# Nanobody design against a bacterial thioredoxin family protein

The target, a thioredoxin family protein from bacteria: MKVTIQYFEGCPHWRIADARLRSVLRDLSRNDVHVSLELIESPDHAARVGFHGSPTVLVDGRDPFATGAEPGGMTCRVYATEEGRQGAPTEAQLRTLFTDDKVRNPPN

The starting nanobody, numbered sequentially along its chain: EVQLVESGGGLVQAGGSLRLSCAASGSISNTLAMGWYRQAPGKQRVVVASIFSDGETYYSNSVKGRFTISRDNAKNTVYLQMNSLKPEDTAVYYCWLLTVDGGFYWGQGTQVTVSS

Here is the predicted structure of the unmutated complex.
Amino acid sequence: MKVTIQYFEGCPHWRIADARLRSVLRDLSRNDVHVSLELIESPDHAARVGFHGSPTVLVDGRDPFATGAEPGGMTCRVYATEEGRQGAPTEAQLRTLFTDDKVRNPPN
Amino acid sequence: EVQLVESGGGLVQAGGSLRLSCAASGSISNTLAMGWYRQAPGKQRVVVASIFSDGETYYSNSVKGRFTISRDNAKNTVYLQMNSLKPEDTAVYYCWLLTVDGGFYWGQGTQVTVSS
């Protein structure tokens, strides 16, 4: 499993995403997941890869948080969550990406 | 809940200057960064300047050397000094704020119009 965080330097939100992702992977003991960073360097680069704004989290090349309303380009991405508007996916959202591929989480 | 209010926009001739202000109010946890993005009619929003909690700054290439971002932490206020304005700088300018716990906020924007 490969996870990529796409970002650009003008938007620091990727630091939150990176920290949350690494914390989740540590808690789940997922040493098999490779996390990489991809710097988006220009508007042309953003257009070529279909960049949804900074940060974007790709799991095996797919954006699991895409809603179709992302503005795209050299801008900061908003994530709608139960905690309100966030600059990155929450730890709860990120956990769902790794727990569902092994065991379905039963209701409490 | 955080609210951001931009001010200082207006009409200015090319080569002129404007100073934008953005005041943040409400329940503000520790701020990671503040900044400005702009949107011209028919264009995507783009970040033009950012200031981080450690004082580091970012500028897009189109404004580097002409715009200066600064912050007054005591007032929860960020400023954008805009010098040597060009017609291409015409846009609605939005202030944004990111908290360390991931909260992301922006204002309703202020219009900047640069006449040639």
């Amino acid at each position: 499993m490969k996870v990529t965080i796409q970002y650009f330097e003008g938007c620091p939100h990727w630091r939150i995403a990176d920290a949350r992702l690494r914390s989740v992977l540590r808690d789940l003991s997922r040493n098999d997941v490779h996390v990489s960073l991809e710097l988006i360097e220009s508007p042309d680069h953003a257009a070529r890869v279909g960049f949804h704004g900074s940060p974007t989290v790709l799991v095996d090349g797919r954006d699991p948080f895409a809603t179709g309303a992302e503005p795209g380009g050299m801008t900061c991405r908003v994530y709608a969550t139960e905690e309100g508007r966030q600059g990155a996916p929450t730890e709860a959202q990120l956990r769902t990406l790794f727990t569902d591929d092994k065991v379905r989480n039963p209701p409490n | 809940e955080v609210q951001l209010v931009e001010s200082g926009g207006g009409l200015v001739q090319a080569g002129g200057s404007l100073r934008l202000s953005c005041a943040a109010s409400g329940s503000i946890s520790n701020t990671l960064a503040m900044g400005w993005y702009r949107q011209a009619p028919g264009k995507q929003r783009v970040v033009v300047a950012s200031i981080f909690s450690d004082g580091e700054t970012y500028y897009s290439n189109s404004v580097k050397g002409r715009f200066t971002i600064s912050r007054d932490n005591a007032k929860n206020t960020v400023y954008l000094q805009m010098n040597s304005l060009k017609p291409e700088d015409t846009a609605v300018y939005y202030c944004w704020l990111l908290t360390v716990d991931g909260g992301f906020y922006w204002g309703q924007g202020t219009q900047v119009t640069v006449s040639s």

All structures and effects on binding described here were computed, not measured in experiments.

## S50A, Y58I, G102L and G103K

In the binder's CDR2, S50 hydrogen-bonded to the backbone of target G10, and Y58 lay against target F8, E9 and G10. In CDR3, G102 made a backbone hydrogen bond with target G87, while G103 grazed R85 and Q86.

These changes left a much weaker predicted binder. The mutant could not be placed reliably on the target. Alanine lacks serine's bonding hydroxyl, but any of the changes could have contributed.

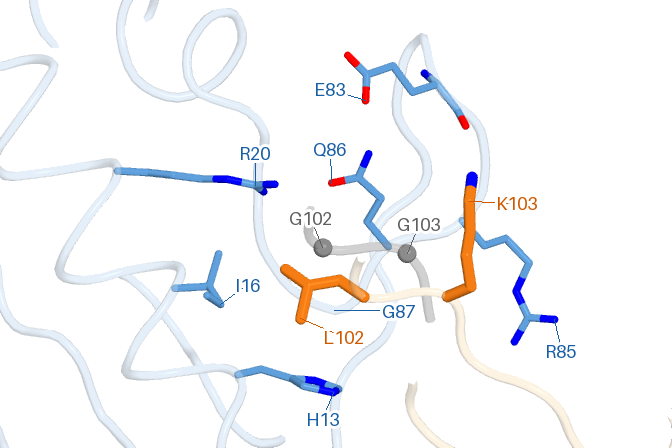
G102L and G103K near target R85, Q86 and G87, with old side chains gray, new ones orange and target residues blue. These views use one predicted model apiece and draw its polar contacts as dashes; only those that persist from model to model count as bonds in the text.

## Y58F, V100L, G102L and G103D

The starting design remained the reference. Besides Y58, G102 and G103, this mutant altered V100, which brushed target I16.

With these changes, the binder was predicted to rank far below the reference. Its position was uncertain. Both mutants so far shared G102L, suggesting that leucine might crowd the backbone contact with target G87.

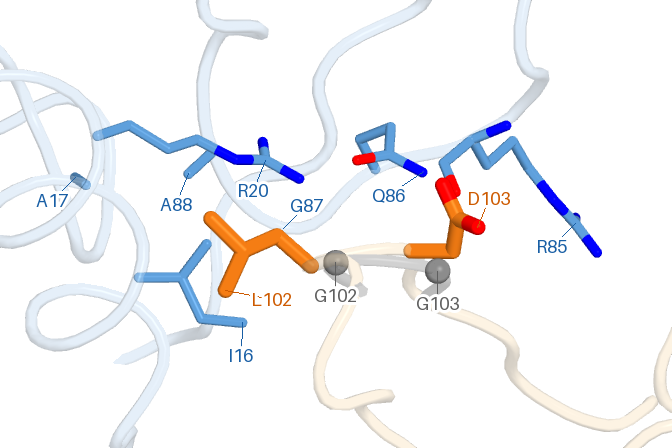
G102L and G103D, overlaid on the earlier pose, near target R85, Q86 and G87.

## L32I, G102Y and Y105D

L32 in CDR1 rested on target I16, G102 bonded to target G87, and Y105 only skimmed target R85.

This mutant was dropped, with far worse predicted binding. No dependable arrangement emerged. Glycine permits close approaches and backbone angles that other residues resist, so its loss was again a plausible cause.

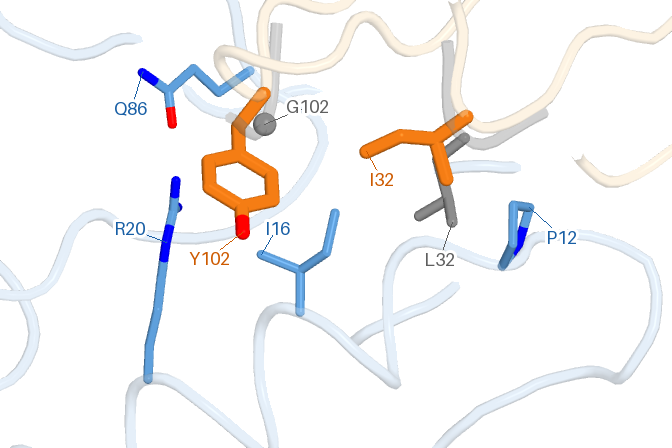
G102Y and L32I among target P12, I16, R20 and Q86.

## Y58F, G103F and F104Y

Y58 covered target F8, E9 and G10, and G103 had little contact. F104 sat among target H13, C76, R77, V78, Q86 and G87, its backbone hydrogen-bonded to R85.

Against the reference, this mutant's predicted binding was judged better, and it became the new reference. F58 kept the same partners without a hydroxyl, while F103 reached target E83. Y104 preserved the backbone bond and its neighbours except R77. The gain may have come from adding surface while retaining the existing rings, though no single change could be credited.

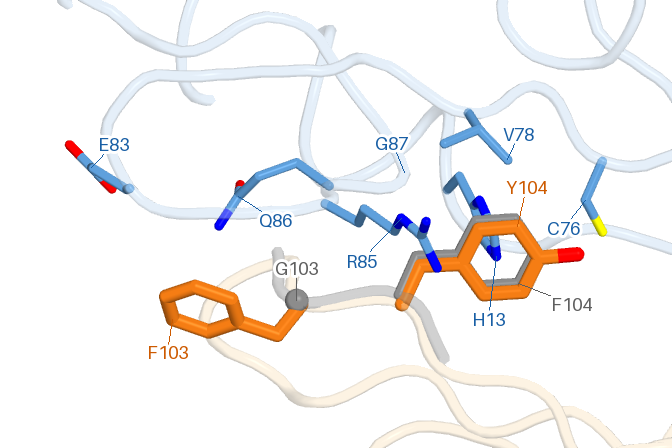
F104Y and G103F beside target H13, C76, V78, E83 and R85.

## L32V, L98Y, G102S and F103N

In the new reference, L32 touched target I16, and L98 in CDR3 met target P12, H13 and I16. G102 still bonded to target G87, and F103 leaned on E83.

The changes produced a far weaker binder in the prediction, with no trustworthy placement. Tyrosine may have overfilled the space beside target H13, or even a small serine may have disturbed the backbone at 102.

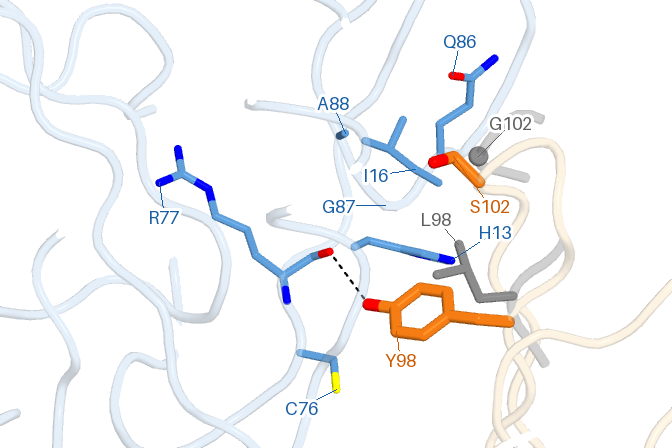
L98Y and G102S near target H13, I16, Q86 and G87.

## A33L, G102N and F103Y

A33 in CDR1 touched target P12, while G102 and F103 met target G87 and E83, respectively.

This mutant was expected to rank well below the reference as a binder. Its contacts were unresolved. Asparagine can adopt some of glycine's unusual backbone angles, but its side chain needs room, as would a leucine facing target P12.

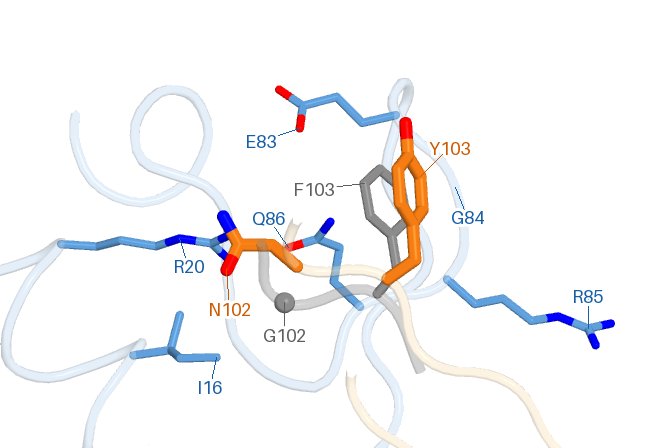
G102N and F103Y, overlaid on the earlier pose, near target E83, G84, R85 and Q86.

## A33P, T99K, G102N and F103V

A33, G102 and F103 changed again, along with T99, which made only glancing contact with target I16.

The mutant was discarded, its modelled binding being much worse. No clear complex formed. G102N was again suspect, although proline could also have distorted CDR1 by restricting the backbone and removing an amide hydrogen.

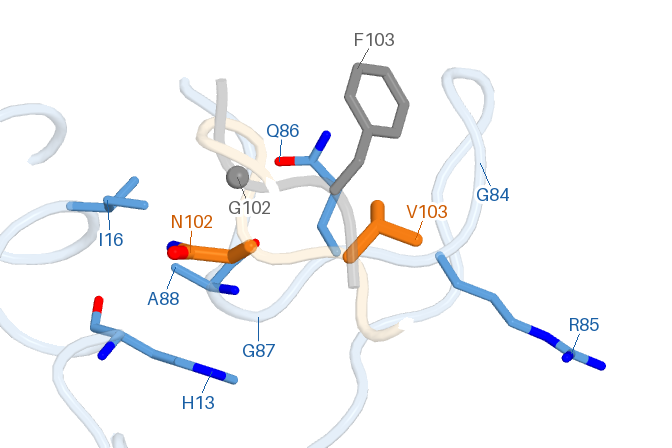
G102N and F103V, overlaid on the earlier pose, near target G84, R85, Q86 and G87.

## L32F, E56R and G102L

L32 lay against target I16 and G102 bonded to target G87. E56 in CDR2 had no consistent partner on the target.

Compared with the reference, predicted binding was judged far worse. The model gave no reliable orientation. Replacing G102 was the feature shared with every earlier loss, making it the likeliest explanation.

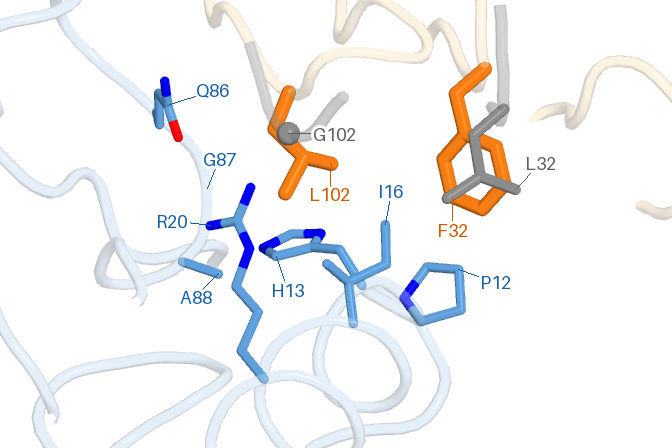
G102L and L32F among target P12, H13, I16 and G87.

## G102V, F103L and Y104R

These consecutive CDR3 residues met the target at G87, at E83, and across the site around H13, C76 and V78, respectively.

Changing them left the binder much weaker by prediction, and its placement was unclear. Branched valine restricts the backbone, while arginine brings charge to a site that had held a neutral ring. Either could have unseated the loop.

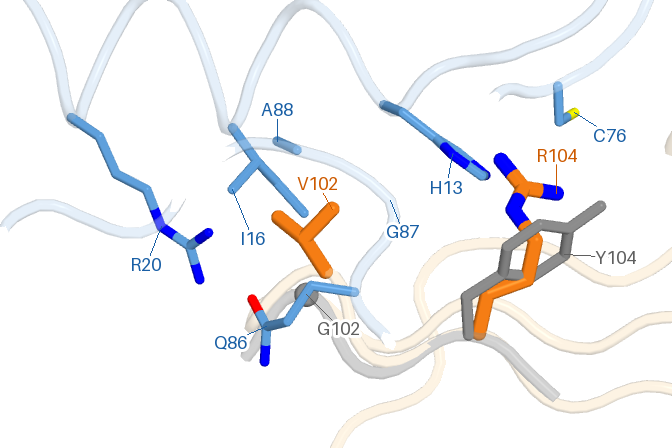
Y104R and G102V, overlaid on the earlier pose, near target H13, C76, Q86 and G87.

## S50K, F52V, F58N and V100T

In CDR2, S50 bonded to target G10, F52 rested on P12, and F58 covered F8 through G10. V100 brushed target I16.

With these changes, the binder fell far below the reference in the computed ranking. It found no convincing fit despite retaining G102 and Y104. A long lysine at 50 and the missing ring at 58 may have disrupted the fit against the target loop around G10.

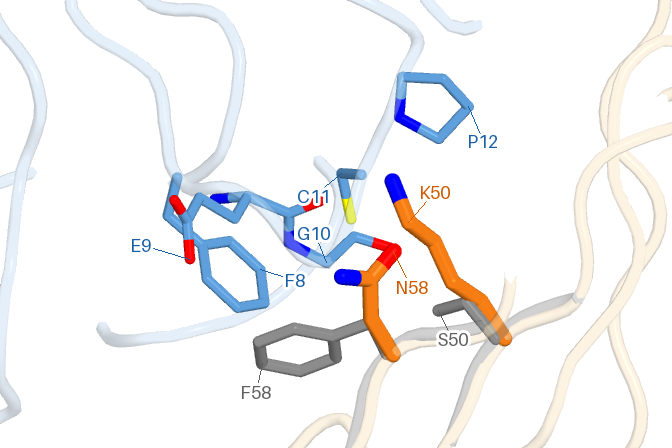
F58N and S50K, overlaid on the earlier pose, beside target F8, E9, G10 and P12.

## F52W, V100Y, F103Y and Y104K

F52 touched target P12, V100 grazed I16, and F103 met E83. Y104 occupied the site around target H13, C76 and V78.

This mutant was set aside for much poorer predicted binding. Its geometry remained uncertain. A flexible, charged lysine probably replaced the flat ring at 104 badly, though added bulk elsewhere could also have mattered.

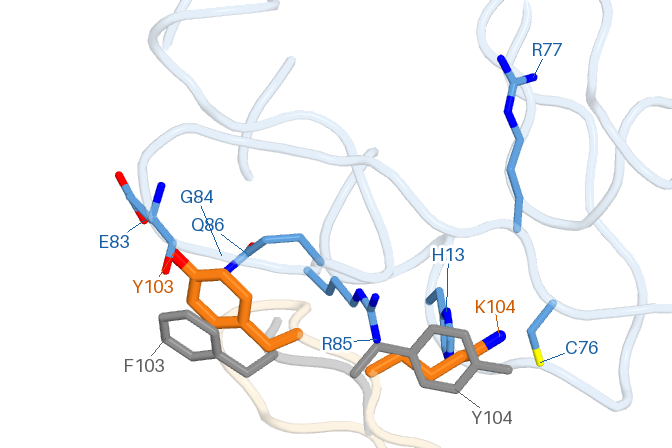
Y104K and F103Y, overlaid on the earlier pose, near target H13, C76, R77 and E83.

## L32F, V100G, G102N and Y104E

L32 and, more lightly, V100 touched target I16. G102 and Y104 made backbone bonds with target G87 and R85, respectively.

Its computed binding was assessed against the reference and judged far worse. No credible interface appeared. Glutamate might seem suited to nearby target arginines, but it offers little of a ring's packing surface. The simultaneous loss of G102 obscured its effect.

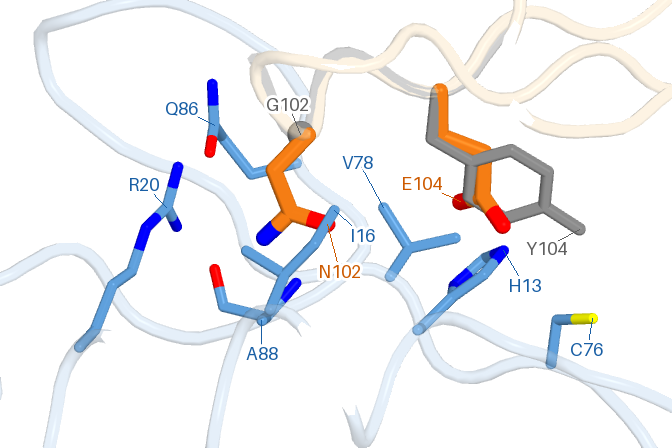
Y104E and G102N, overlaid on the earlier pose, near target H13, C76, V78 and Q86.

## T31I, V100E and Y104K

T31 in CDR1 had no lasting target contact, and V100 only skimmed target I16. Y104 was extensively engaged around target H13, C76 and V78.

The changes made for a much weaker predicted binder, without a settled position. Because the other residues had contributed so little contact, suspicion fell mainly on Y104K.

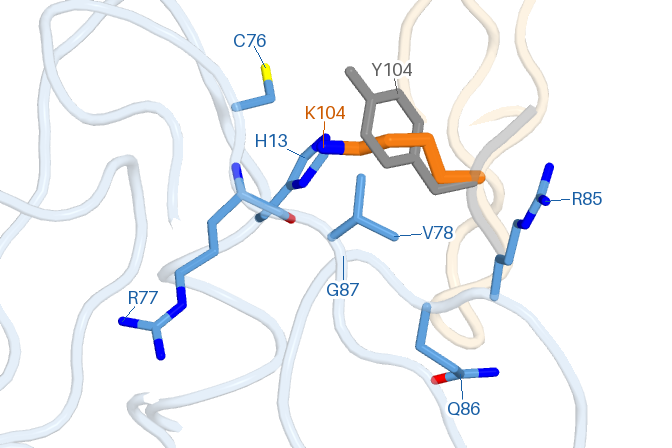
Y104K, overlaid on the earlier pose, among target H13, C76, R77 and V78.

## L98P, V100K and Y104V

L98 contacted target P12, H13 and I16, with V100 at the edge of I16. Y104 met target H13 and the stretch around C76.

With this set, the binder was predicted to rank far beneath the reference. Its contacts could not be established. Valine is nonpolar but may have been too short to replace the ring, and proline could have bent CDR3 unfavorably.

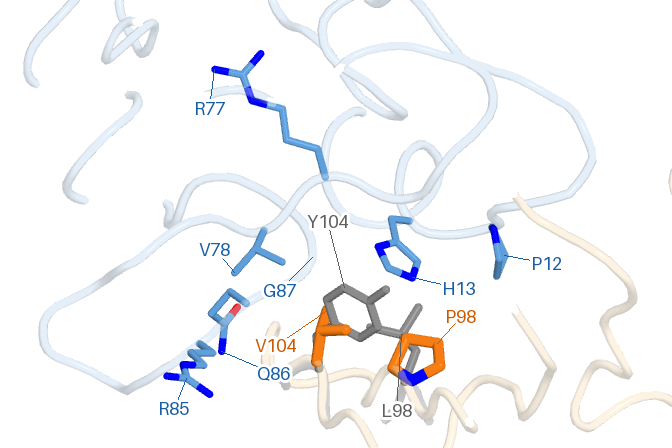
Y104V and L98P, overlaid on the earlier pose, near target P12, H13, R77 and V78.

## V100P, D101A and Y104R

V100 grazed target I16, the D101 backbone hydrogen-bonded to target R20 and Q86, and Y104 filled its site beside target H13.

The mutant was rejected, with much worse binding expected. It could not be positioned with certainty. Alanine could in principle retain backbone bonds, so the lost ring or a proline-stiffened loop seemed likelier causes.

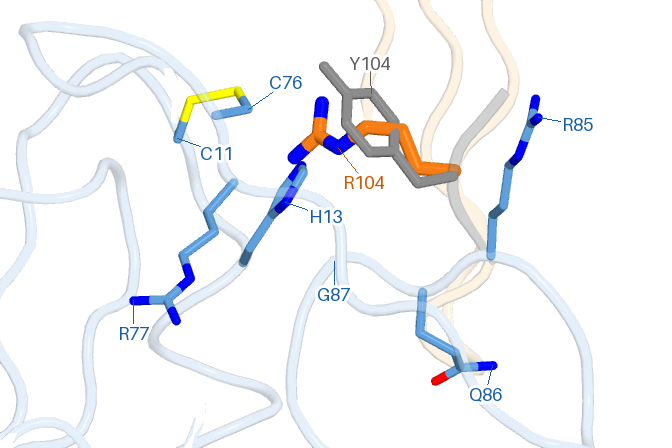
Y104R, overlaid on the earlier pose, near target H13, C76, R77 and Q86.

## L32F, F52D, E56R and L98S

L32 touched target I16, F52 rested on P12, and L98 met P12, H13 and I16. E56 had no regular target partner.

Predicted binding was judged better than that of the reference, and all these changes were kept. F32 spread across target P12, H13, R15 and I16. D52 formed a salt bridge with target R15, S98 touched and hydrogen-bonded to H13, and F103 gained contact with G84. R56 lay close to target R15, a potentially repulsive pairing.

The larger F32 may have taken over packing from positions 52 and 98, freeing them for polar interactions, but no change was isolated. The presence of L32F and E56R here also strengthened the case against G102L in their earlier combination.

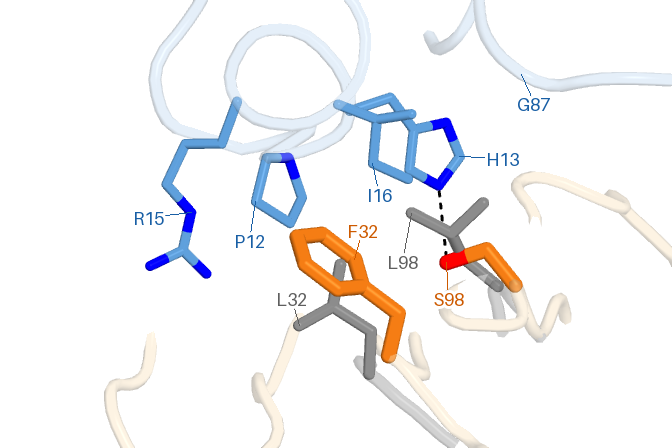
L32F and L98S beside target P12, H13, R15 and I16.

## The final design

The last mutant was the best overall, predicted to bind far better than the start through a confidently modelled interface. It carried L32F, F52D, E56R, Y58F, L98S, G103F and F104Y.

Final sequence: EVQLVESGGGLVQAGGSLRLSCAASGSISNTFAMGWYRQAPGKQRVVVASIDSDGRTFYSNSVKGRFTISRDNAKNTVYLQMNSLKPEDTAVYYCWLSTVDGFYYWGQGTQVTVSS

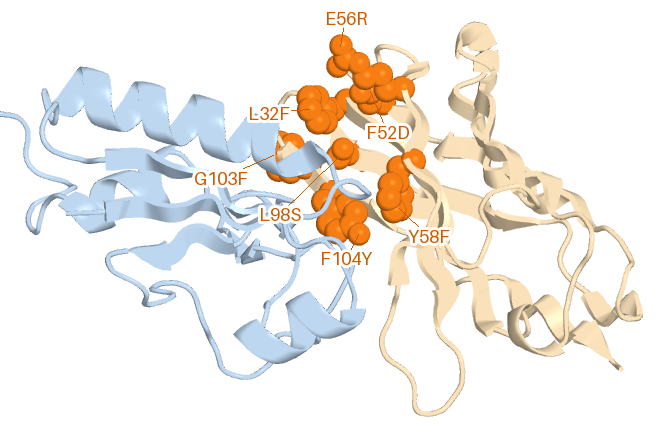
The final complex, with the target pale blue, the binder pale orange and side chains differing from the start as orange spheres.

## What the predictions favored

The clearest preferences lay in CDR3: glycine at 102 and an aromatic ring at 104, with backbone bonds to target G87 and R85. Every mutant that replaced the glycine, or put a charged residue or valine at 104, had far worse predicted binding, although other changes always came along.

At the target helix spanning P12 to I16, the predictions favored a combination of a broad ring at binder position 32, an acid at 52 facing R15, and a small hydroxyl side chain at 98 facing H13. R56 was tolerated without evidence that it helped. The best design also placed F58 over target F8 through G10 and F103 against E83 and G84, and retained the small A33 and S50.

Framework residues completed the interface and were never varied: Q44 bonded to target P71, V47 met F8, G10, M74 and T75, and W106 met V78 and R85. W96, at the base of CDR3, likewise stayed against target C76. The predictions favored preserving these contacts and avoiding the prolines tried at 33, 98 and 100, which appeared only in mutants with much weaker modelled binding.